The target is a bacterial winged helix-turn-helix DNA-binding protein, possibly one domain of it: MGSNAASGWTMFSNHAHVLICLVEDPTRTLREVAARVGITERAVQRIVSDLEEAEIVARQRVGRRNEYKLFLDKPLRHPLESHRTMAEVVALITQR

The starting antibody Fv, with heavy (HC) and light (LC) chains each numbered sequentially: VH: EVTLKESGPALVKPTQTLTLTCTFSGFSLEADNVGIGWIRQPPGKALEWLANIYYEGRKNYNPSLKNRLTISKDTSKNQVVLTMTNMDPVDTATYYCARLRMSSFDVWGQGTMVTVSS VL: DIQMTQSPSSLSASVGDRVTITCLASEDIYRQLAWYQQKPGKAPKLLIYAASWLQSGVPSRFSGSGSGTDYTLTISSLQPEDFATYYCQQSFISPWTFGGGTKVEIK

Co-folded model of the target and the binder:
Amino acid sequence: MGSNAASGWTMFSNHAHVLICLVEDPTRTLREVAARVGITERAVQRIVSDLEEAEIVARQRVGRRNEYKLFLDKPLRHPLESHRTMAEVVALITQR
Amino acid sequence: EVTLKESGPALVKPTQTLTLTCTFSGFSLEADNVGIGWIRQPPGKALEWLANIYYEGRKNYNPSLKNRLTISKDTSKNQVVLTMTNMDPVDTATYYCARLRMSSFDVWGQGTMVTVSS
Amino acid sequence: DIQMTQSPSSLSASVGDRVTITCLASEDIYRQLAWYQQKPGKAPKLLIYAASWLQSGVPSRFSGSGSGTDYTLTISSLQPEDFATYYCQQSFISPWTFGGGTKVEIK
Repeated sequence: MGSNAASGWTMFSNHAHVLICLVEDPTRTLREVAARVGITERAVQRIVSDLEEAEIVARQRVGRRNEYKLFLDKPLRHPLESHRTMAEVVALITQR
Repeated sequence: EVTLKESGPALVKPTQTLTLTCTFSGFSLEADNVGIGWIRQPPGKALEWLANIYYEGRKNYNPSLKNRLTISKDTSKNQVVLTMTNMDPVDTATYYCARLRMSSFDVWGQGTMVTVSS
Repeated sequence: DIQMTQSPSSLSASVGDRVTITCLASEDIYRQLAWYQQKPGKAPKLLIYAASWLQSGVPSRFSGSGSGTDYTLTISSLQPEDFATYYCQQSFISPWTFGGGTKVEIK
């Protein structure tokens, strides 16, 4: 039983994709992020929890919505890439 | 209570090396995402960022000064040290260390004035 | 390097006035911006981080807004203790850079 999503893969993980969505608009709902990334809302919730545990993201409840704080000066987590920051990944992806 | 204090010489001659020590208490760099930054301010002028060091040891230097700056930490002493070589009168400024938390400097030392003159 | 252009460089205002200070980044900084207050002879004090989030202990008359390259600090009703110099700083890409400062003086 082996499979992958539509035989596709991407160079960046969905953690990076979720981070990009929150960088673009830190007031997005997790449902909106899920639609934009193309994964389930539950998967987004897990990813956001991971980012919060790493202190890359913090959330503040404002009424019925969350607003997200982003801390992009954090290093990337894998030892092969930990000399680079989250901001550098964001800049790489979002700058044309 | 979180505090930081800068220490070092008040007067330095041109070409000498400046060594500044930031001694802090009330927190540990081992706490996730806490670092120390150095910022200076010439008299009557704007703030200038110099360098950061993070708990994990990563360092960032202002590239305009990178060949002159070295930052290091001694977590057993709750100290961060900044060394700046080849001092010049234009480097006369108040030097601050500050806690780096949440991508911002949330607690600052009182600063130490360093005058560079012959 | 990302240049931070702060305006005005100085302003005169009266107690009770609404004060607006702007900070323009030379490229998108994705709301990675802090505002600091500095009084003469004192170290800076963090007011706002992440462009719009108020630091603990800072009065609610202070607010930050903006996105992309354009950011604003607003003091809704200026108080005597607010006469100071204000600095913005981007923390998106090294080198971290400050604006030139805005001195708020009593009229």

Nothing here is measured; every structure and every effect on binding is predicted.

The first mutant has arginine in place of HC Asn33 and leucine in place of LC Ile93. Against the starting design, the predicted binding outcome is a gain. HC Arg33 turns a hydrogen bond with target Glu55 into a salt bridge, while LC Leu93 lies against target Ala87 and Glu88 as isoleucine does. The charge pair is a plausible cause, but neither swap is tested alone. Both carry forward into the baseline, the best design so far.

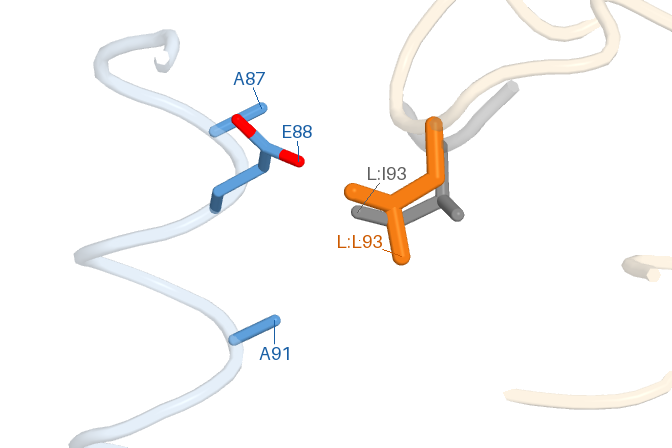
Leucine in place of LC Ile93 beside target Ala87, Glu88 and Ala91, with the old side chain gray, the new one orange and target residues blue. Only one of the repeated predictions is pictured each time, with dashes for its possible hydrogen bonds; the text follows the consensus of the predictions, so the two can differ.

According to the prediction, arginine in place of both HC Met102 and HC Ser103 makes the binder far worse at holding the target. In the baseline, these CDR-H3 residues rest on target Phe71 and hydrogen-bond to target Asp73, respectively. The mutant cannot be placed reliably, so crowding by two long, charged side chains is only a guess.

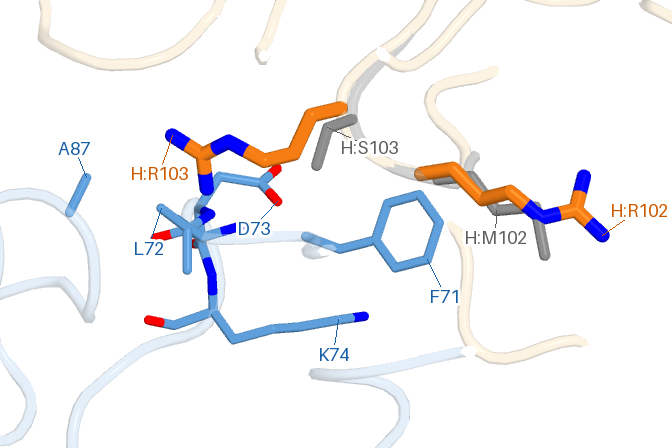
Arginines in place of HC Met102 and Ser103, overlaid on the baseline pose near target Phe71 and Asp73.

With leucine in place of HC Phe105 and phenylalanine in place of LC Leu93, predicted affinity sinks far below the baseline. The new ring adds a contact with target Ala91, but LC Tyr30 loses its packing against target Thr94. HC position 105 has no lasting target contact either way, so any effect there is presumably indirect, perhaps through support of CDR-H3.

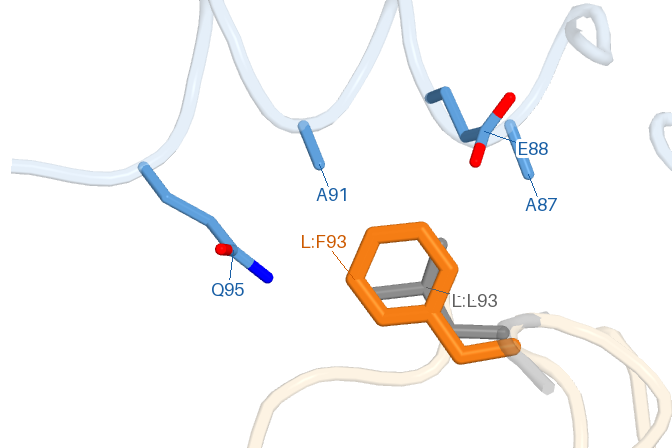
Phenylalanine in place of LC Leu93, near target Ala87, Glu88 and Ala91.

For glutamine in place of LC Glu27 and leucine in place of LC Gln32, the computed effect on binding is neutral. The first swap drops a hydrogen bond to target Gln95; the second drops those to the backbone of target Leu70 and Leu72. LC Tyr30 also loses some packing. Meanwhile LC Ala50 gains contacts with target Lys69 and Phe71, which may compensate. Neither swap is kept.

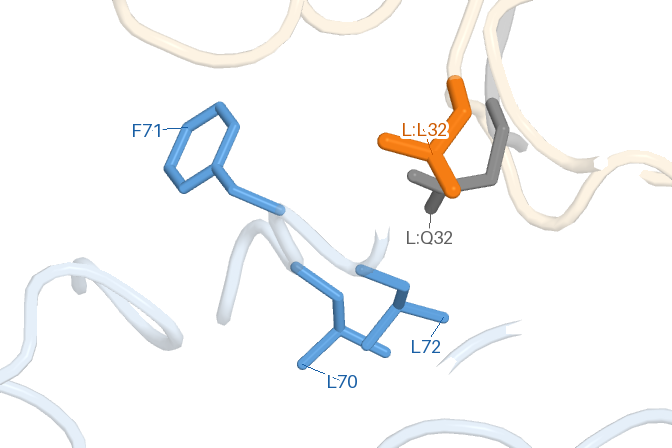
Leucine in place of LC Gln32, beside target Leu70, Phe71 and Leu72.

With lysine in place of HC Arg33 and phenylalanine in place of LC Tyr30, the predicted outcome is a wash. Lysine only grazes target Glu55, so keeping the charge does not preserve the salt bridge. Phenylalanine gives up the hydrogen bond to target Thr94 but still covers target Val23, Val90 and Thr94. The contacts do not explain why these losses cost so little. The baseline stands.

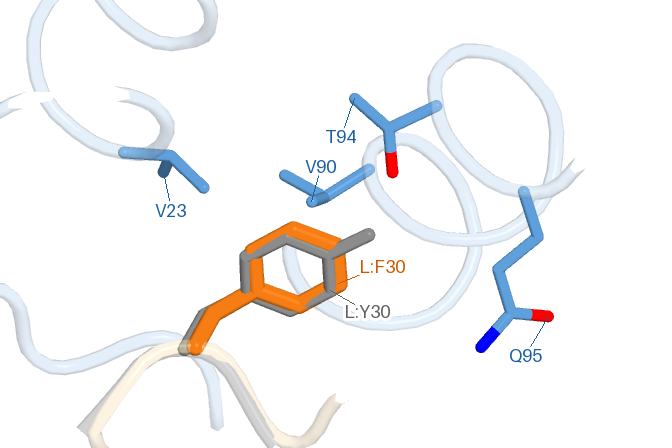
Phenylalanine in place of LC Tyr30, with target Val23, Val90 and Thr94.

Aspartate in place of HC Arg58 is predicted to leave the binder no better or worse at holding the target. Contact with target Pro75 survives, but a hydrogen bond to the backbone of target Asp73 goes, as does some LC Tyr30 packing. A new salt bridge between HC Glu56 and target Lys74 may help offset this. Arginine stays.

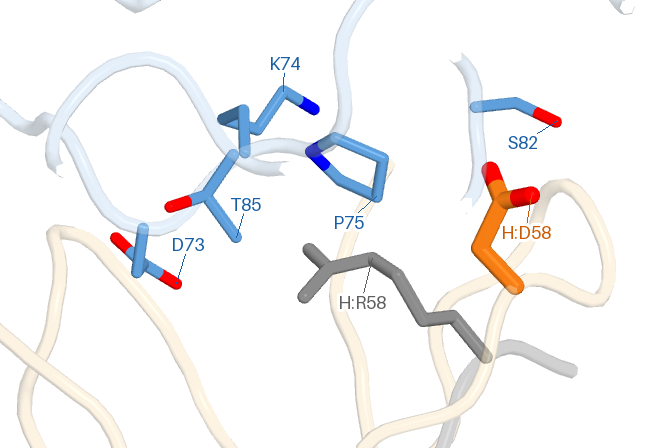
Aspartate in place of HC Arg58, near target Asp73, Lys74 and Pro75.

With tryptophan in place of LC Leu93, modelled affinity falls below the baseline. The large ring reaches target Ala91 and keeps Glu88 but leaves Ala87, and new binder contacts with target Glu67 and Lys69 do not rescue it. Taken with the phenylalanine mutant, this suggests that the helix surface suits a moderate aliphatic side chain better than an aromatic one.

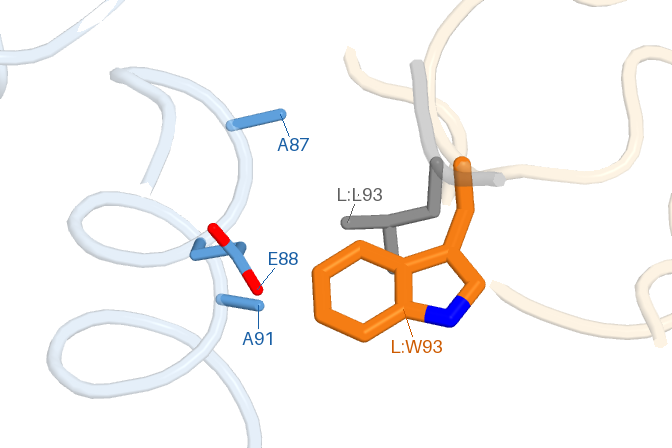
Tryptophan in place of LC Leu93, beside target Ala87, Glu88 and Ala91.

For phenylalanine in place of LC Trp53, the computed call on binding is favorable. The smaller CDR-L2 ring keeps contact with target Gln60 and Lys69 and adds Glu67. These polar strand residues have hydrocarbon stems on which a ring can lie, and phenylalanine may settle onto them better in this setting. The swap joins the baseline.

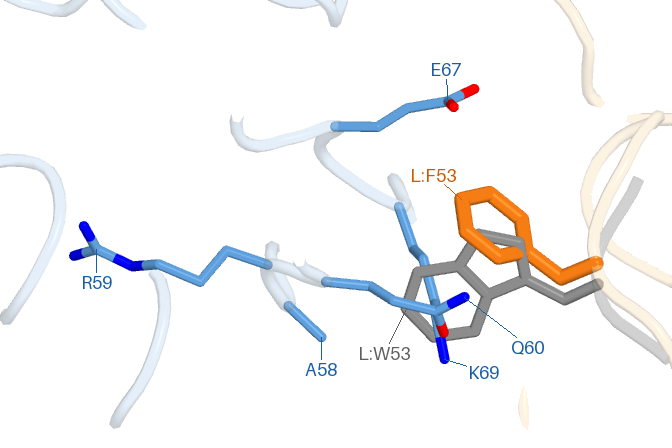
Phenylalanine in place of LC Trp53, with target Gln60, Glu67 and Lys69.

Threonine in place of LC Tyr49, together with tryptophan in place of LC Phe92, gives a large predicted loss in binding. The framework tyrosine hydrogen-bonds to target Lys69 and leans on both it and target Phe71; the short threonine maintains none of this. Tryptophan keeps phenylalanine's target partners, Leu72, Ala87, Val90 and Ala91, though LC Tyr30 slips off Val90. Lost reach, added bulk or both could be responsible.

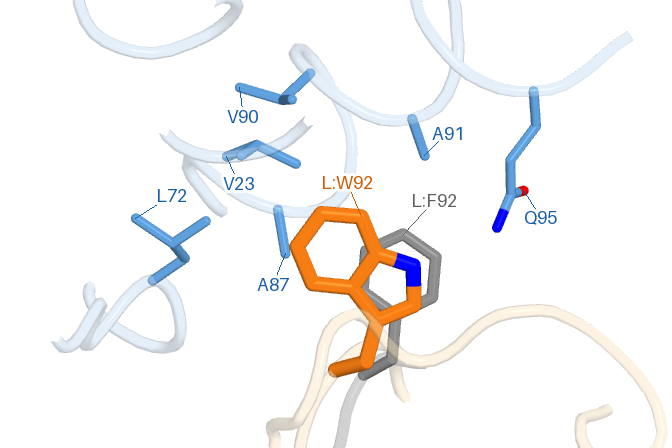
Tryptophan in place of LC Phe92, among target Leu72, Ala87, Val90 and Ala91.

Phenylalanine in place of HC Tyr54 and serine in place of LC Asp28 are expected to loosen the binder's hold. Without its hydroxyl, the HC ring loses its hydrogen bond to target Asp73 and hardly meets that residue. LC position 28 only brushes target Gln95 before and after, so the missing hydroxyl is the likelier, though unproven, cause.

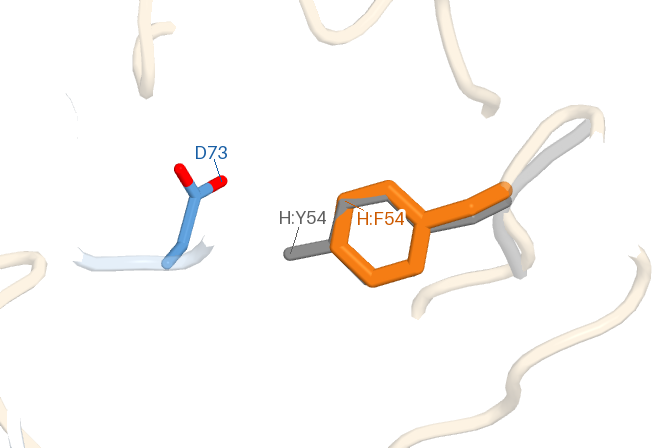
Phenylalanine in place of HC Tyr54, beside target Asp73.

With phenylalanine in place of HC Ser103, predicted affinity drops far below the baseline. Serine offers target Asp73 a hydrogen bond that a phenyl ring cannot supply. No dependable bound arrangement emerges, but this lone swap suggests that the position needs a small, polar side chain.

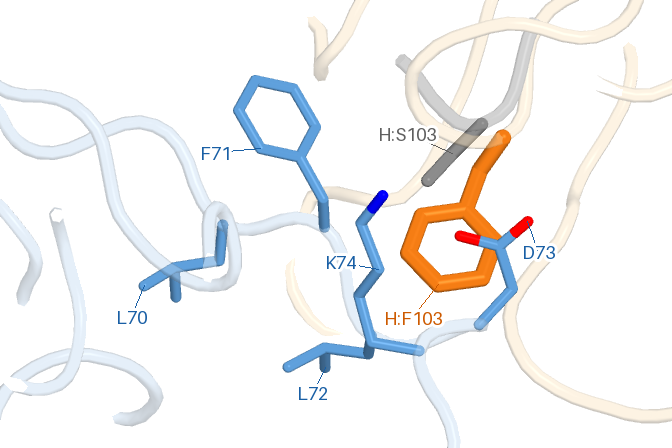
Phenylalanine in place of HC Ser103, overlaid on the baseline pose near target Phe71, Leu72 and Asp73.

For lysine in place of HC Ser103 and tyrosine in place of LC Ser52, the computed verdict is strongly unfavorable. In the baseline, LC Ser52 scarcely reaches target Glu67; the mutant's own placement is too uncertain to read. Lysine might seem a natural partner for target Asp73, yet every mutant with a larger residue at HC position 103 fares badly, hinting that size outweighs charge.

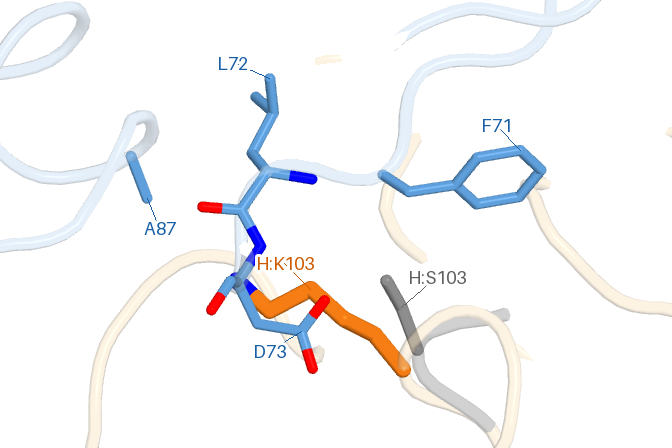
Lysine in place of HC Ser103, overlaid on the baseline pose near target Phe71, Leu72 and Asp73.

With leucine in place of HC Tyr54 and isoleucine in place of HC Arg58, the predicted binding outcome is a loss. Both new CDR-H2 side chains touch target Pro75, but the hydrogen bonds to target Asp73 and its backbone vanish. Hydrophobic contact seems a poor substitute for polar recognition of this loop.

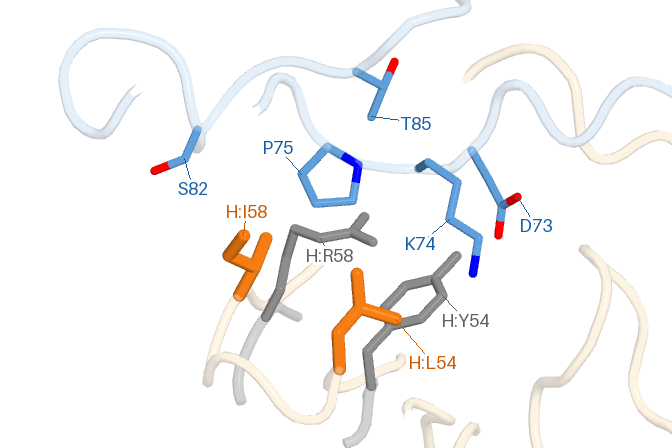
Leucine in place of HC Tyr54 and isoleucine in place of HC Arg58, near target Asp73 and Pro75.

According to the prediction, glutamine in place of HC Met102 and lysine in place of LC Ser52 make the binder better at holding the target. Glutamine, similar in length to methionine, stays against target Phe71. Lysine reaches target Glu67, packing against it and forming a salt bridge where serine hardly makes contact. That pairing may explain the gain, though the swaps are not separated. Both enter the baseline.

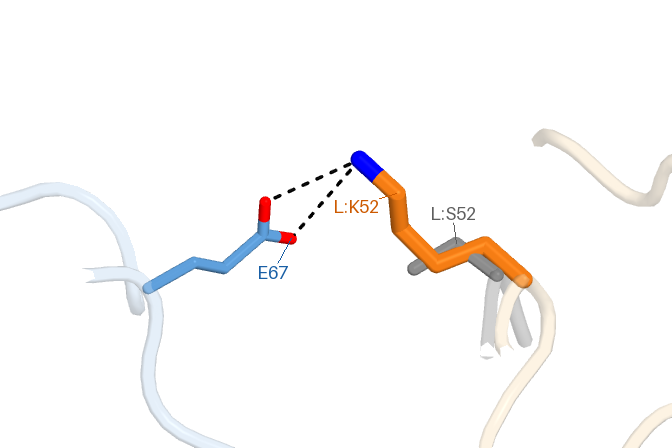
Lysine in place of LC Ser52, beside target Glu67.

With phenylalanine in place of LC Tyr30 and tryptophan in place of LC Phe53, modelled affinity rises above the baseline. LC Phe30 again keeps its packing without the hydrogen bond. LC Trp53 covers target Gln60, Glu67 and Lys69 and adds Val62, while LC Lys52 loses its packing on Glu67 but keeps the salt bridge. Since phenylalanine does better at LC position 53 earlier, the preferred ring may depend on its neighbors, or LC Phe30 may supply the gain. Both swaps are kept.

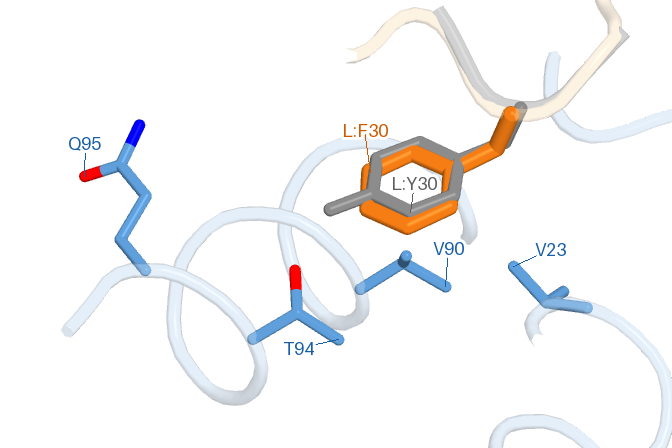
Phenylalanine in place of LC Tyr30, near target Val23, Val90 and Thr94.

For asparagine in place of LC Lys52, the computed effect on binding is unfavorable. Hydrogen bonds to target Glu67 and Lys69 replace the salt bridge, LC Trp53 leaves target Val62, and LC Gln32 loses its bond to the backbone of target Leu72. This single swap supports a role for lysine's charge and reach, and lysine stays.

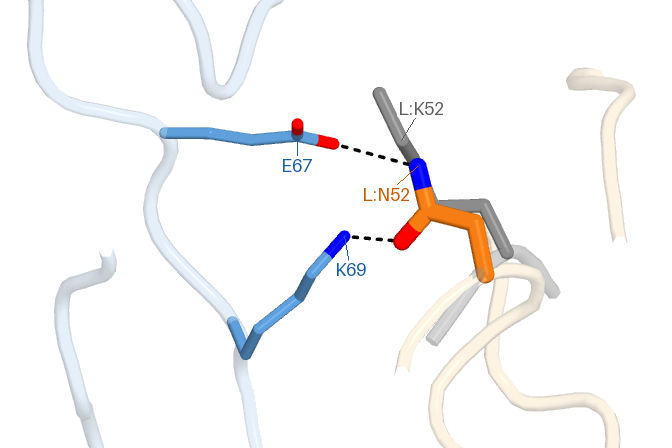
Asparagine in place of LC Lys52, with target Glu67 and Lys69.

The best design overall differs from the start by HC Arg33 and Gln102 and LC Phe30, Lys52 and Leu93. It is predicted to bind far better, with a confidently modelled interface: VH: EVTLKESGPALVKPTQTLTLTCTFSGFSLEADRVGIGWIRQPPGKALEWLANIYYEGRKNYNPSLKNRLTISKDTSKNQVVLTMTNMDPVDTATYYCARLRQSSFDVWGQGTMVTVSS VL: DIQMTQSPSSLSASVGDRVTITCLASEDIFRQLAWYQQKPGKAPKLLIYAAKWLQSGVPSRFSGSGSGTDYTLTISSLQPEDFATYYCQQSFLSPWTFGGGTKVEIK

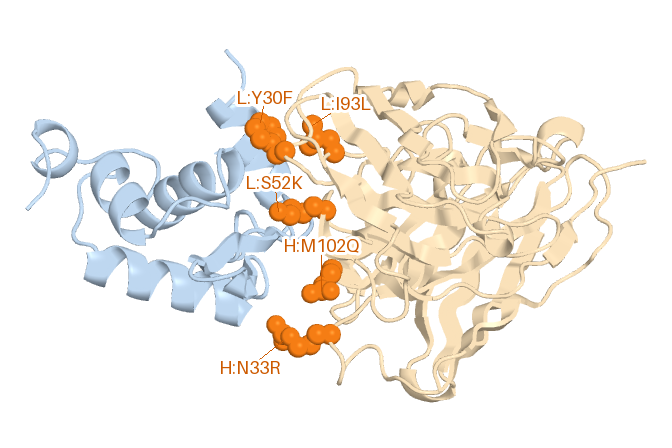
The final complex, with the target pale blue, the binder pale orange and side chains that differ from the start as orange spheres.

Against this target, the predictions favor hydrogen-bond donors around target Asp73: a small serine at HC position 103, tyrosine at HC 54 and, less critically, arginine at HC 58. They favor long positive side chains facing the target's glutamates, with firmer evidence for LC Lys52 at Glu67 than for HC Arg33 at Glu55. The target's helices suit nonpolar packing from LC Phe30, Phe92 and Leu93, while the strand surface around target Lys69 suits LC Tyr49 and an aromatic ring at LC 53. They argue against enlarging HC Ser103 or putting an aromatic at LC 93 and, on the evidence of paired swaps, against removing the HC Tyr54 hydroxyl or shortening LC Tyr49.